# Side-chain swaps in a minibinder against restriction endonuclease subunit S

The target was subunit S of a Metamycoplasmataceae restriction endonuclease, possibly a single domain of it. Its site was a largely helical, hydrophobic surface with polar residues along the edges.

Target sequence: ESKPKIRFNNFTHAWEQHLVGDFLSKSELIRKDITQSSDIMTLGLNLTGLRIGRTRNKDIFENTKYFVRKSGQLIYGKQNIFRGSIALITDEFDGKCTSLDVPSLNINNIHKKFIYFILSNPDFYERTEKEAVGTGSKRVHEQILFIQKIITTDSYEEQTKIADLFTNLNSLITLHQRKLKKLE

Starting 65-residue binder: MLNDLMIYLFGWAKEWAKQLKKAGFKKKEVEELYKDFSKTLKSYGLTDEQAQEFIDALDEAFKNA

The two are predicted to dock like this:
């Protein structure tokens, strides 16, 4: 088991190897009949996240079973996680629906943003491609995701500090993108 | 901290580099971002050398993106 040689000040506990399934579990499946596209959401690639459904094609959403998802769950695309189809569900998307190919997961015993940044690291999610199964469209099912290994700190305070750092760095990206758009 | 944290930071450097390239950042714009990134990293306790090591990795990823 490894201990980081250099850490944020105040943290001396060794980082531990865990399985993803130590922190994530399947959510209860609550089916909803979809009557309008705004009831559903889609999950993009490359960490672009969730977006409210915009299709007018009734055949698509009338022929697919949809399930209610909740704020605070982690959601991913079985066919696309290795292309960055993963997000943390925020309040804006609470109650929106996705199919079984885009499952949501309860997060337990870990800071929600911390585990999100671990799993949304390209070094993690890209390696899941070799674990995808299927003869046609390859999928990373939940049980495959749950046995993947990650290294975490058991200190919730350290998890929070790391999550805050990554959140702040991402905010800087957004800020500079906005500055660039204004110059266009 | 920093060995394990640096592994996660380096992985995210790849993602950030892709985002910066897609957004059309050029040398001047990324250098402004690097200054803000470096300041933020140091505010969390990284040394000048550690912050620079990450910025160098991010810049290499940006050039290759």
């Amino acid at each position: 088991e490894s201990k980081p040689k250099i850490r944020f000040n105040n943290f001396t506990h060794a980082w531990e190897q865990h399985l993803v399934g130590d922190f994530l579990s399947k959510s209860e499946l609550i089916r909803k009949d979809i009557t309008q596209s705004s009831d559903i959401m889609t999950l993009g690639l490359n960490l672009t996240g969730l977006r409210i459904g915009r299709t007018r094609n009734k055949d698509i959403f009338e022929n697919t079973k949809y399930f209610v998802r909740k704020s605070g769950q982690l959601i991913y695309g079985k066919q696309n996680i290795f292309r960055g189809s993963i997000a943390l569900i925020t309040d804006e998307f609470d109650g929106k629906c996705t199919s079984l190919d885009v499952p949501s997961l309860n997060i337990n015993n870990i800071h929600k943003k911390f585990i999100y940044f671990i799993l949304s690291n390209p070094d993690f999610y890209e390696r899941t491609e070799k674990e995808a199964v299927g003869t046609g469209s390859k999928r990373v099912h939940e049980q495959i995701l749950f046995i993947q290994k990650i290294i975490t700190t058991d200190s919730y305070e350290e998890q929070t500090k790391i999550a805050d750092l990554f959140t702040n760095l991402n905010s800087l990206i957004t800020l500079h993108q906005r500055k660039l758009k204004k110059l266009e | 901290m920093l060995n394990d944290l640096m592994i996660y930071l380096f992985g995210w450097a790849k993602e950030w580099a892709k985002q910066l390239k897609k957004a059309g950042f050029k040398k001047k714009e990324v250098e402004e971002l690097y200054k803000d990134f470096s300041k933020t990293l140091k505010s969390y306790g990284l040394t000048d050398e550690q912050a620079q090591e990450f910025i160098d990795a991010l810049d290499e990823a940006f050039k290759n993106a």

Two binder helices formed most of the interface, covering target I162 to L180 and neighboring residues, including W15 and F117. All structures and changes in binding were computed, and none was checked by experiment. Each step applied swaps to the best design so far, the incumbent, which was replaced only when the prediction improved.

## L5->V/F37->D

L5->V/F37->D was strongly disfavored by the calculation. Binder L5 had rested on target F8 and I162, and binder F37 on L169, L172 and I173. The variant could not be placed reliably. Burying a carboxylate among aliphatic side chains was a plausible cause, although the shorter valine may have contributed.

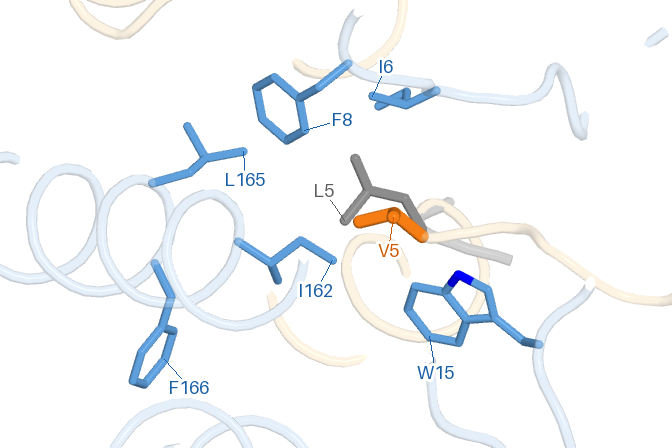
L5->V is shown with the old side chain in gray, the new one in orange and target residues, including F8 and I162, in blue. Dashes in these pictures mark polar contacts in a single prediction; the text follows the consensus of the predictions, so the two can differ.

## L2->V/L5->F

With L2->V/L5->F, predicted binding was essentially unchanged. Phenylalanine kept leucine's partners and also reached target W15, F117, L165 and F166, suggesting spare room in this hydrophobic pocket. Binder loop position 2 lost only a glancing contact.

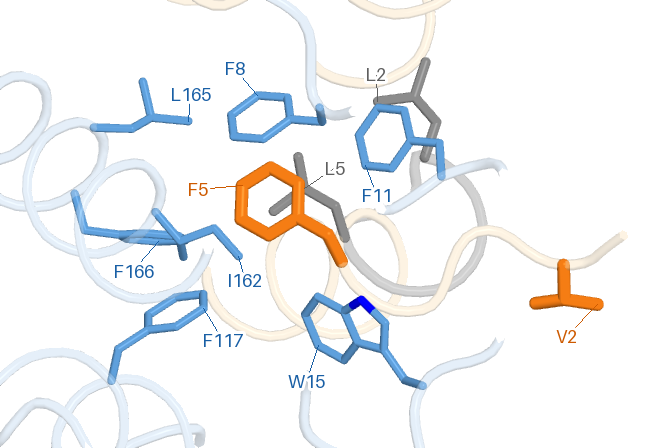
L5->F and L2->V are shown with target F8, W15, F117 and F166.

## M1->D/W12->I

M1->D/W12->I was predicted to be tolerated. Binder W12 had contacted target L47, F117, S120, N121 and F166 and hydrogen-bonded to the F117 backbone. Isoleucine retained only F166. New contacts, including a backbone hydrogen bond between binder D1 and target H13, may have compensated.

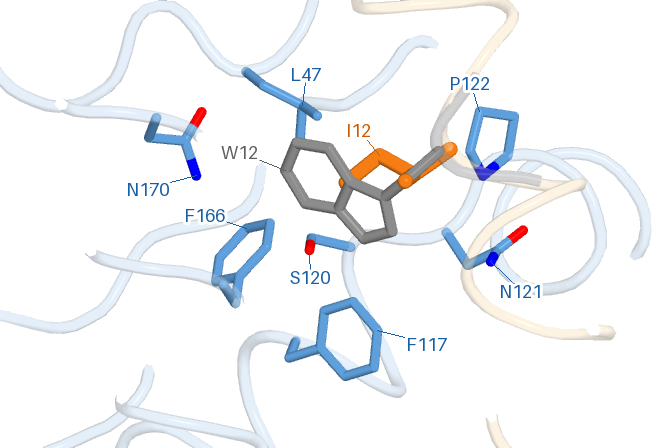
W12->I is shown among target F117, S120, N121 and F166.

## L20->I/Y44->F

The L20->I/Y44->F variant was predicted to bind about as well as the incumbent. Isoleucine still met target I173. In binder helix 2, removing the tyrosine hydroxyl eliminated a hydrogen bond to target N168, but the ring stayed packed and the backbone bonded to target K161.

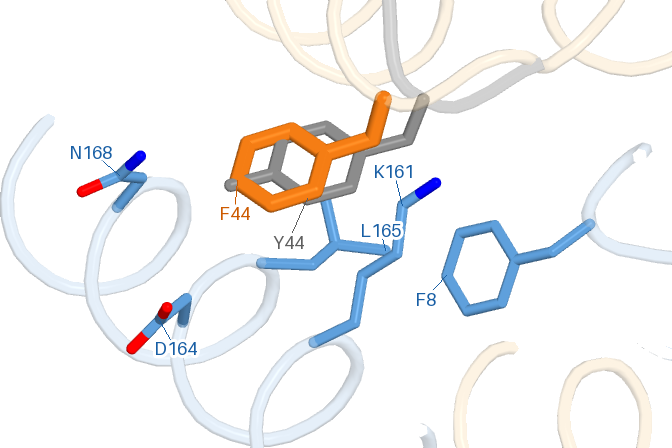
Y44->F is shown beside target F8, K161 and N168.

## L2->V/L9->E

L2->V/L9->E left predicted affinity about level. Binder L9 had leaned on target F166, which glutamate only grazed, while position 2 remained peripheral. Binder L5 and L46 picked up target I6, but the contacts did not clearly explain why the charge was accepted.

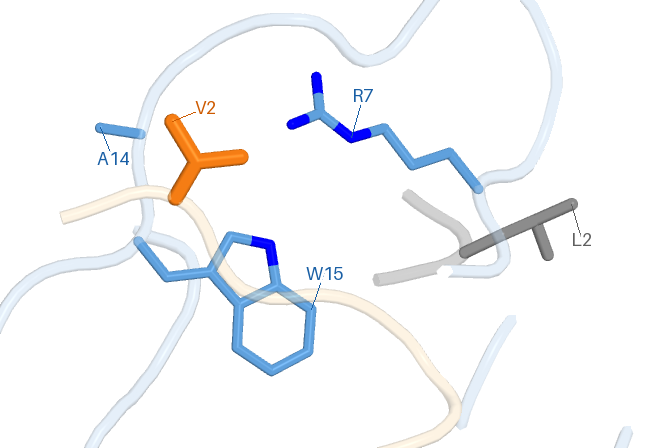
L2->V is shown near target R7, A14 and W15, with the old binder overlaid on the new pose.

## D4->W/G11->E

The calculation was indifferent to D4->W/G11->E. Tryptophan kept the contact with target W15 and added I151. Glutamate hydrogen-bonded to target N121, which glycine had scarcely reached, but binder Y8 lost its backbone bond to that residue, perhaps cancelling any gain.

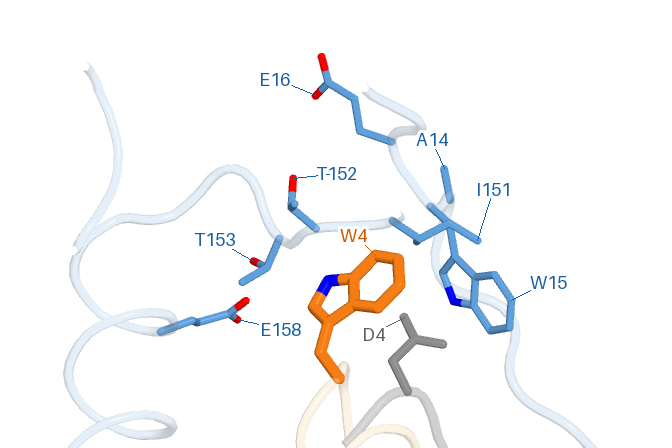
D4->W is shown near target W15 and I151, with the old binder overlaid on the new pose.

## G11->Q/W16->L

Predicted affinity fell with G11->Q/W16->L. Binder W16 had spanned target F166, L169 and I173 and hydrogen-bonded to N170, whereas leucine reached only I173. Binder W12 also lost its hydrogen bond. These losses probably outweighed the glutamine's new bond to target D123.

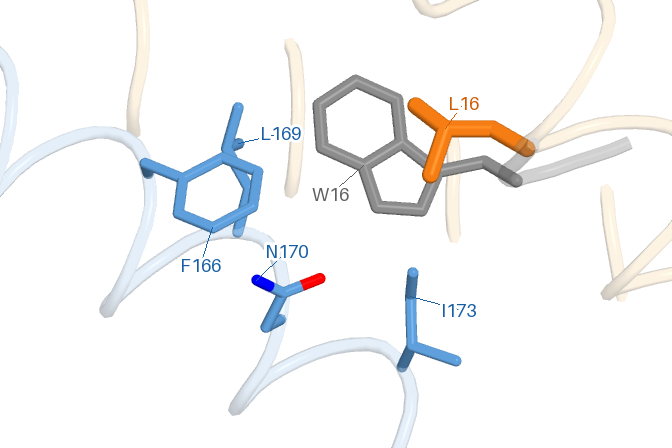
W16->L is shown against target F166, L169, N170 and I173.

## L2->I/Y44->F

L2->I/Y44->F made little difference to predicted binding. Isoleucine found no lasting partner. Phenylalanine again lay against target K161, D164, L165 and N168, supporting the inference that the tyrosine hydroxyl was dispensable.

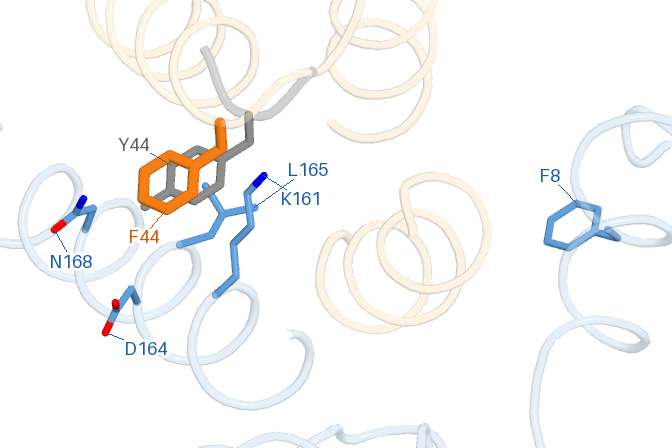
Y44->F is shown with target K161, D164, L165 and N168.

## W12->F/W16->Y

W12->F/W16->Y was favored by the calculation and became the incumbent. Binder F12 gave up target L47 and the hydrogen bond to F117, but kept the other packing partners and added P122. Binder Y16 lost target F166 while preserving L169, I173 and the bond to N170. Nearby, binder L5 gained target F11 and F166. The smaller rings may have let helix 1 settle more snugly, though neither swap was tested alone.

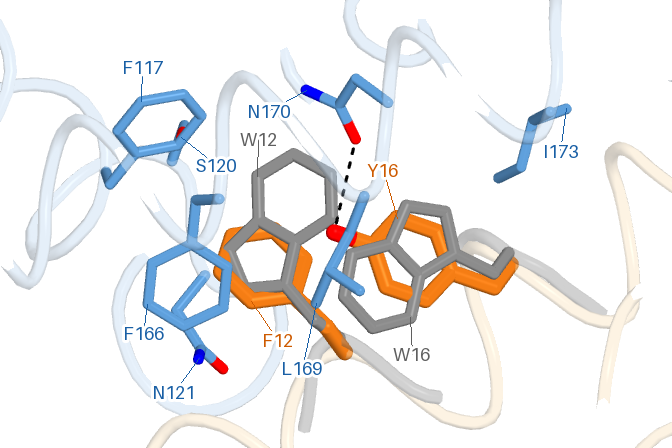
W12->F and W16->Y are shown with target F117, F166, N170 and I173.

## D4->E/Y8->F

Predicted binding held steady after D4->E/Y8->F. Glutamate still touched target W15 but no longer I151. Without its hydroxyl, binder residue 8 lost a hydrogen bond to the target I151 backbone, while its ring gained F117 and F166, apparently an even exchange.

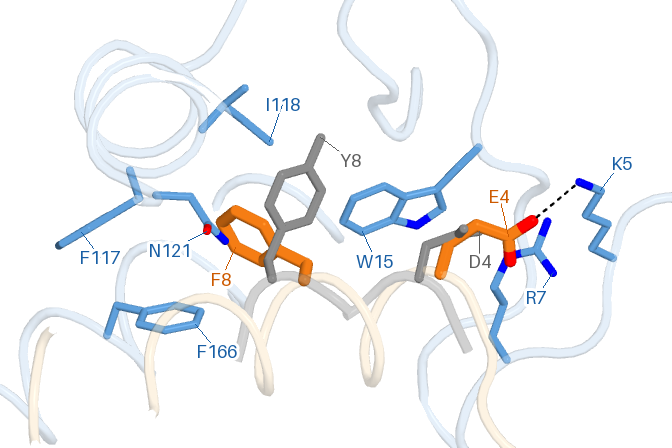
Y8->F and D4->E are shown with target W15, F117, I118 and N121.

## G11->Y/L33->S

The G11->Y/L33->S variant was predicted to bind far worse. Binder L33 had covered target L172, I173 and H176, of which serine kept only H176. Tyrosine pressed against target N121 and D123, the pose shifted, and binder Y8 lost its hold on N121. Lost hydrophobic packing on helix 2, added bulk on helix 1, or both could have been responsible.

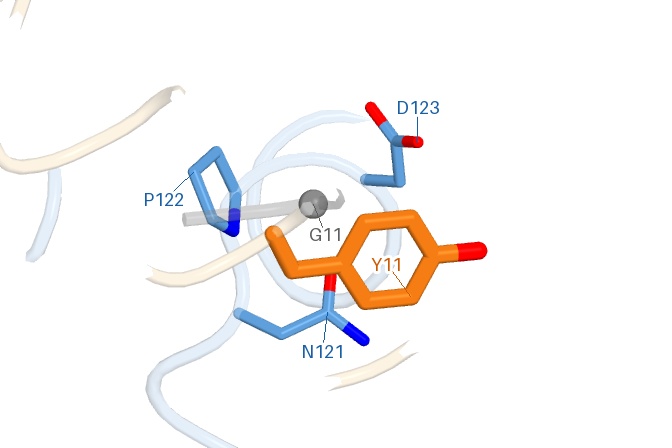
G11->Y is shown beside target N121, P122 and D123.

## L5->M/D36->W

L5->M/D36->W reduced predicted binding. Methionine kept target I162 but exchanged F11, L165 and F166 for I6 and F8. On binder helix 2, tryptophan replaced the aspartate's hydrogen bond to target H176 with packing alone. Either a poorer pocket fit or the missing bond might explain the decline.

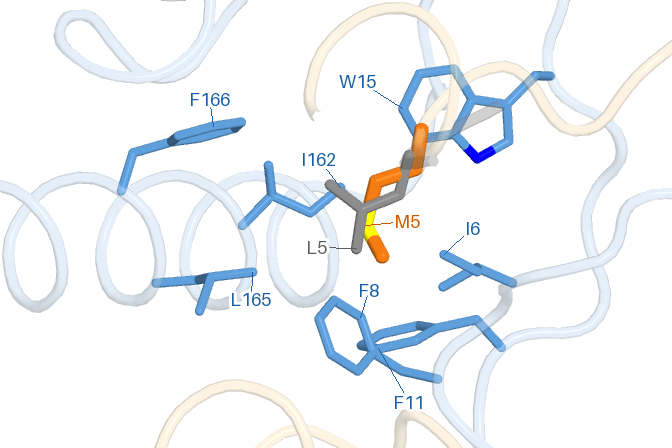
L5->M is shown among target I6, F8, F11, I162 and F166.

## F12->T/L20->Y

F12->T/L20->Y was predicted to be damaging. Threonine held only target F166, tyrosine lost the leucine's contact with target I173, and the binder moved. Isoleucine at position 12 had earlier been tolerated with equally sparse contacts, so threonine's polarity or tyrosine's bulk may have mattered more than removal of the ring.

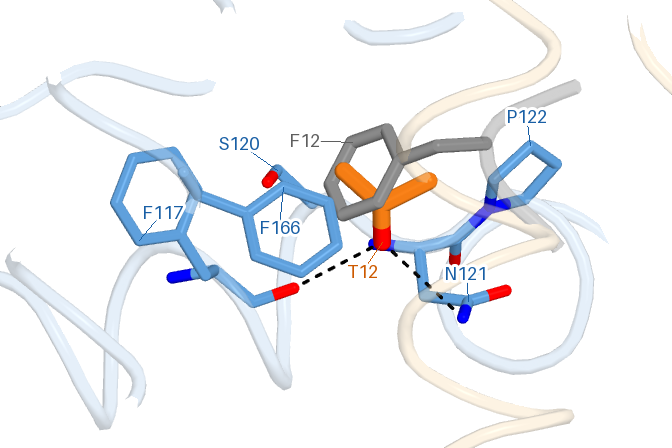
F12->T is shown with target F117, P122 and F166.

## L5->H/E29->D

The calculation disfavored L5->H/E29->D. Histidine made no stable contact where leucine had engaged target F11, I162, L165 and F166. Since aspartate on binder helix 2 still reached target L180, the likelier cause was a polar ring ill suited to the hydrophobic pocket.

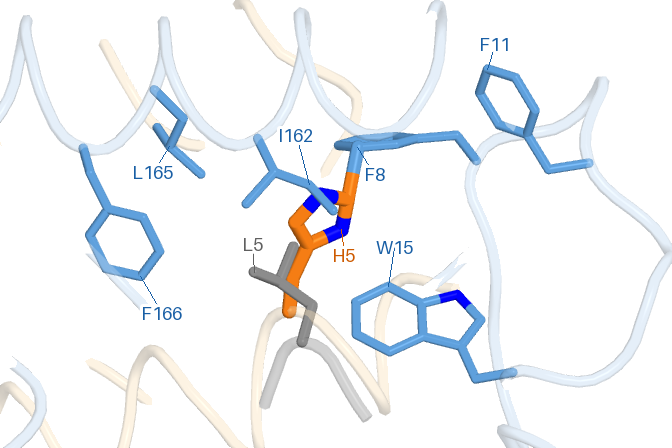
L5->H is shown near target F11, I162, L165 and F166.

## D4->P/E15->H

With D4->P/E15->H, predicted affinity rose, and both swaps were carried forward. Proline kept target W15 but lost I151, histidine met target L47 as glutamate had, and binder Y16 lost target L169. These contacts did not explain the gain. Proline may have suited the start of helix 1, or removing two negative charges may have helped.

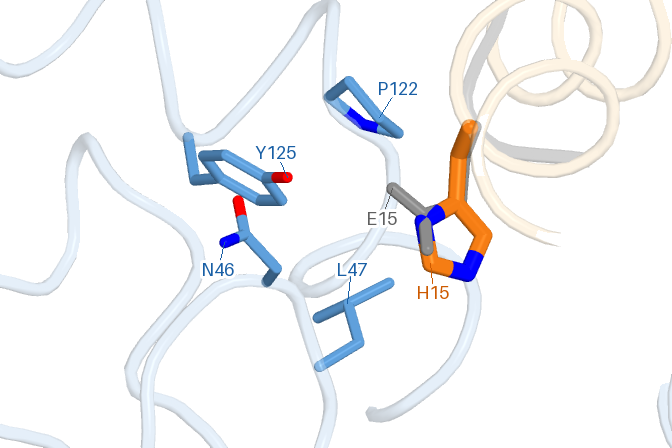
E15->H is shown beside target N46, L47, P122 and Y125.

## E32->M/Y44->H

E32->M/Y44->H was predicted to be roughly neutral. Methionine removed a salt bridge to target K179, and histidine kept only target L165 from the tyrosine's broad footprint. The lost contacts therefore seemed to contribute little overall.

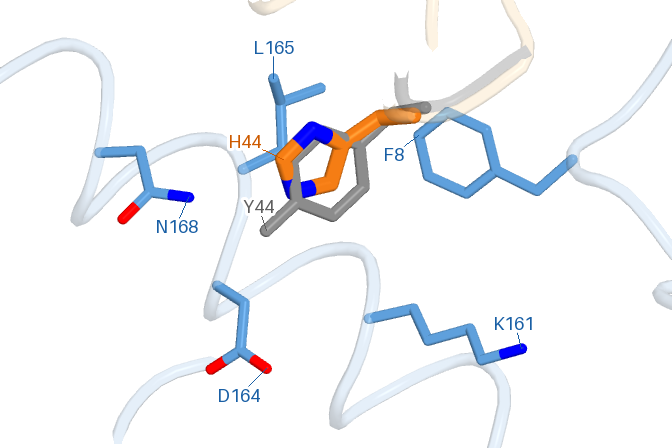
Y44->H is shown with target F8, L165 and N168.

## P4->M/L41->R

Predicted binding was reduced by P4->M/L41->R. Methionine still touched target W15, but arginine abandoned the leucine's contact with target L165. The pose changed, separating binder F37 from target I173 and binder T40 from target L169. A charge on the hydrophobic face of helix 2 was a likely cause, though losing proline may also have counted.

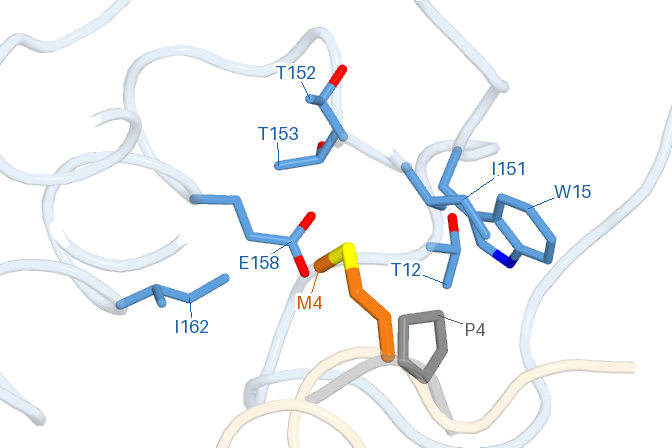
P4->M is shown near target W15, I151 and I162.

## The design carrying D4->P/W12->F/E15->H/W16->Y

The last incumbent was the best design overall. It had a confidently modelled interface and was predicted to bind better than the start.

Final sequence: MLNPLMIYLFGFAKHYAKQLKKAGFKKKEVEELYKDFSKTLKSYGLTDEQAQEFIDALDEAFKNA

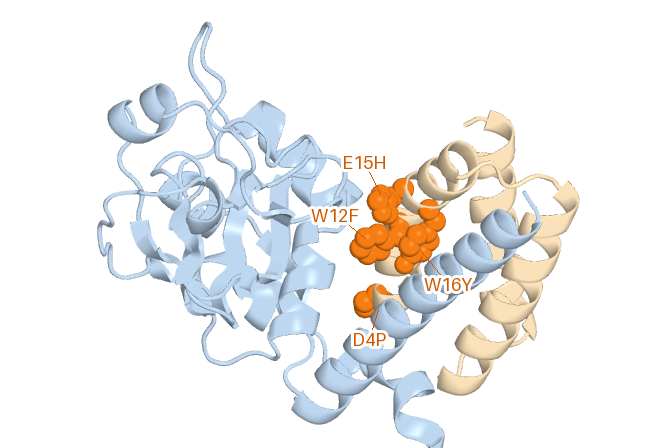
The final complex is shown with the target in pale blue, the binder in pale orange and side chains that differ from the start as orange spheres.

## What the predictions favored

The predictions favored a continuous hydrophobic face across both binder helices, although paired swaps left each position's role an inference. On helix 1, position 5 suited leucine or phenylalanine against target I162, L165 and F166, and position 8 accepted tyrosine or phenylalanine beside target W15 and I118. The preferred central pair was binder F12, against target F117 and F166, with binder Y16, whose ring covered target I173 while its hydroxyl bonded to N170. Binder P4 and H15 were favored together.

Farther along, the favored designs kept an aliphatic residue at binder position 20 and hydrophobic L33, F37 and L41 over target L165, L169, L172 and I173, with binder D36 bonded to target H176. Binder positions 2, 32 and 44 appeared permissive.

The calculations argued against pairs that placed polar or charged residues at binder positions 5, 12, 33, 37 or 41, shortened position 16 to leucine, or put large rings at 11, 20 or 36. Extra contacts alone did not reliably improve predicted binding.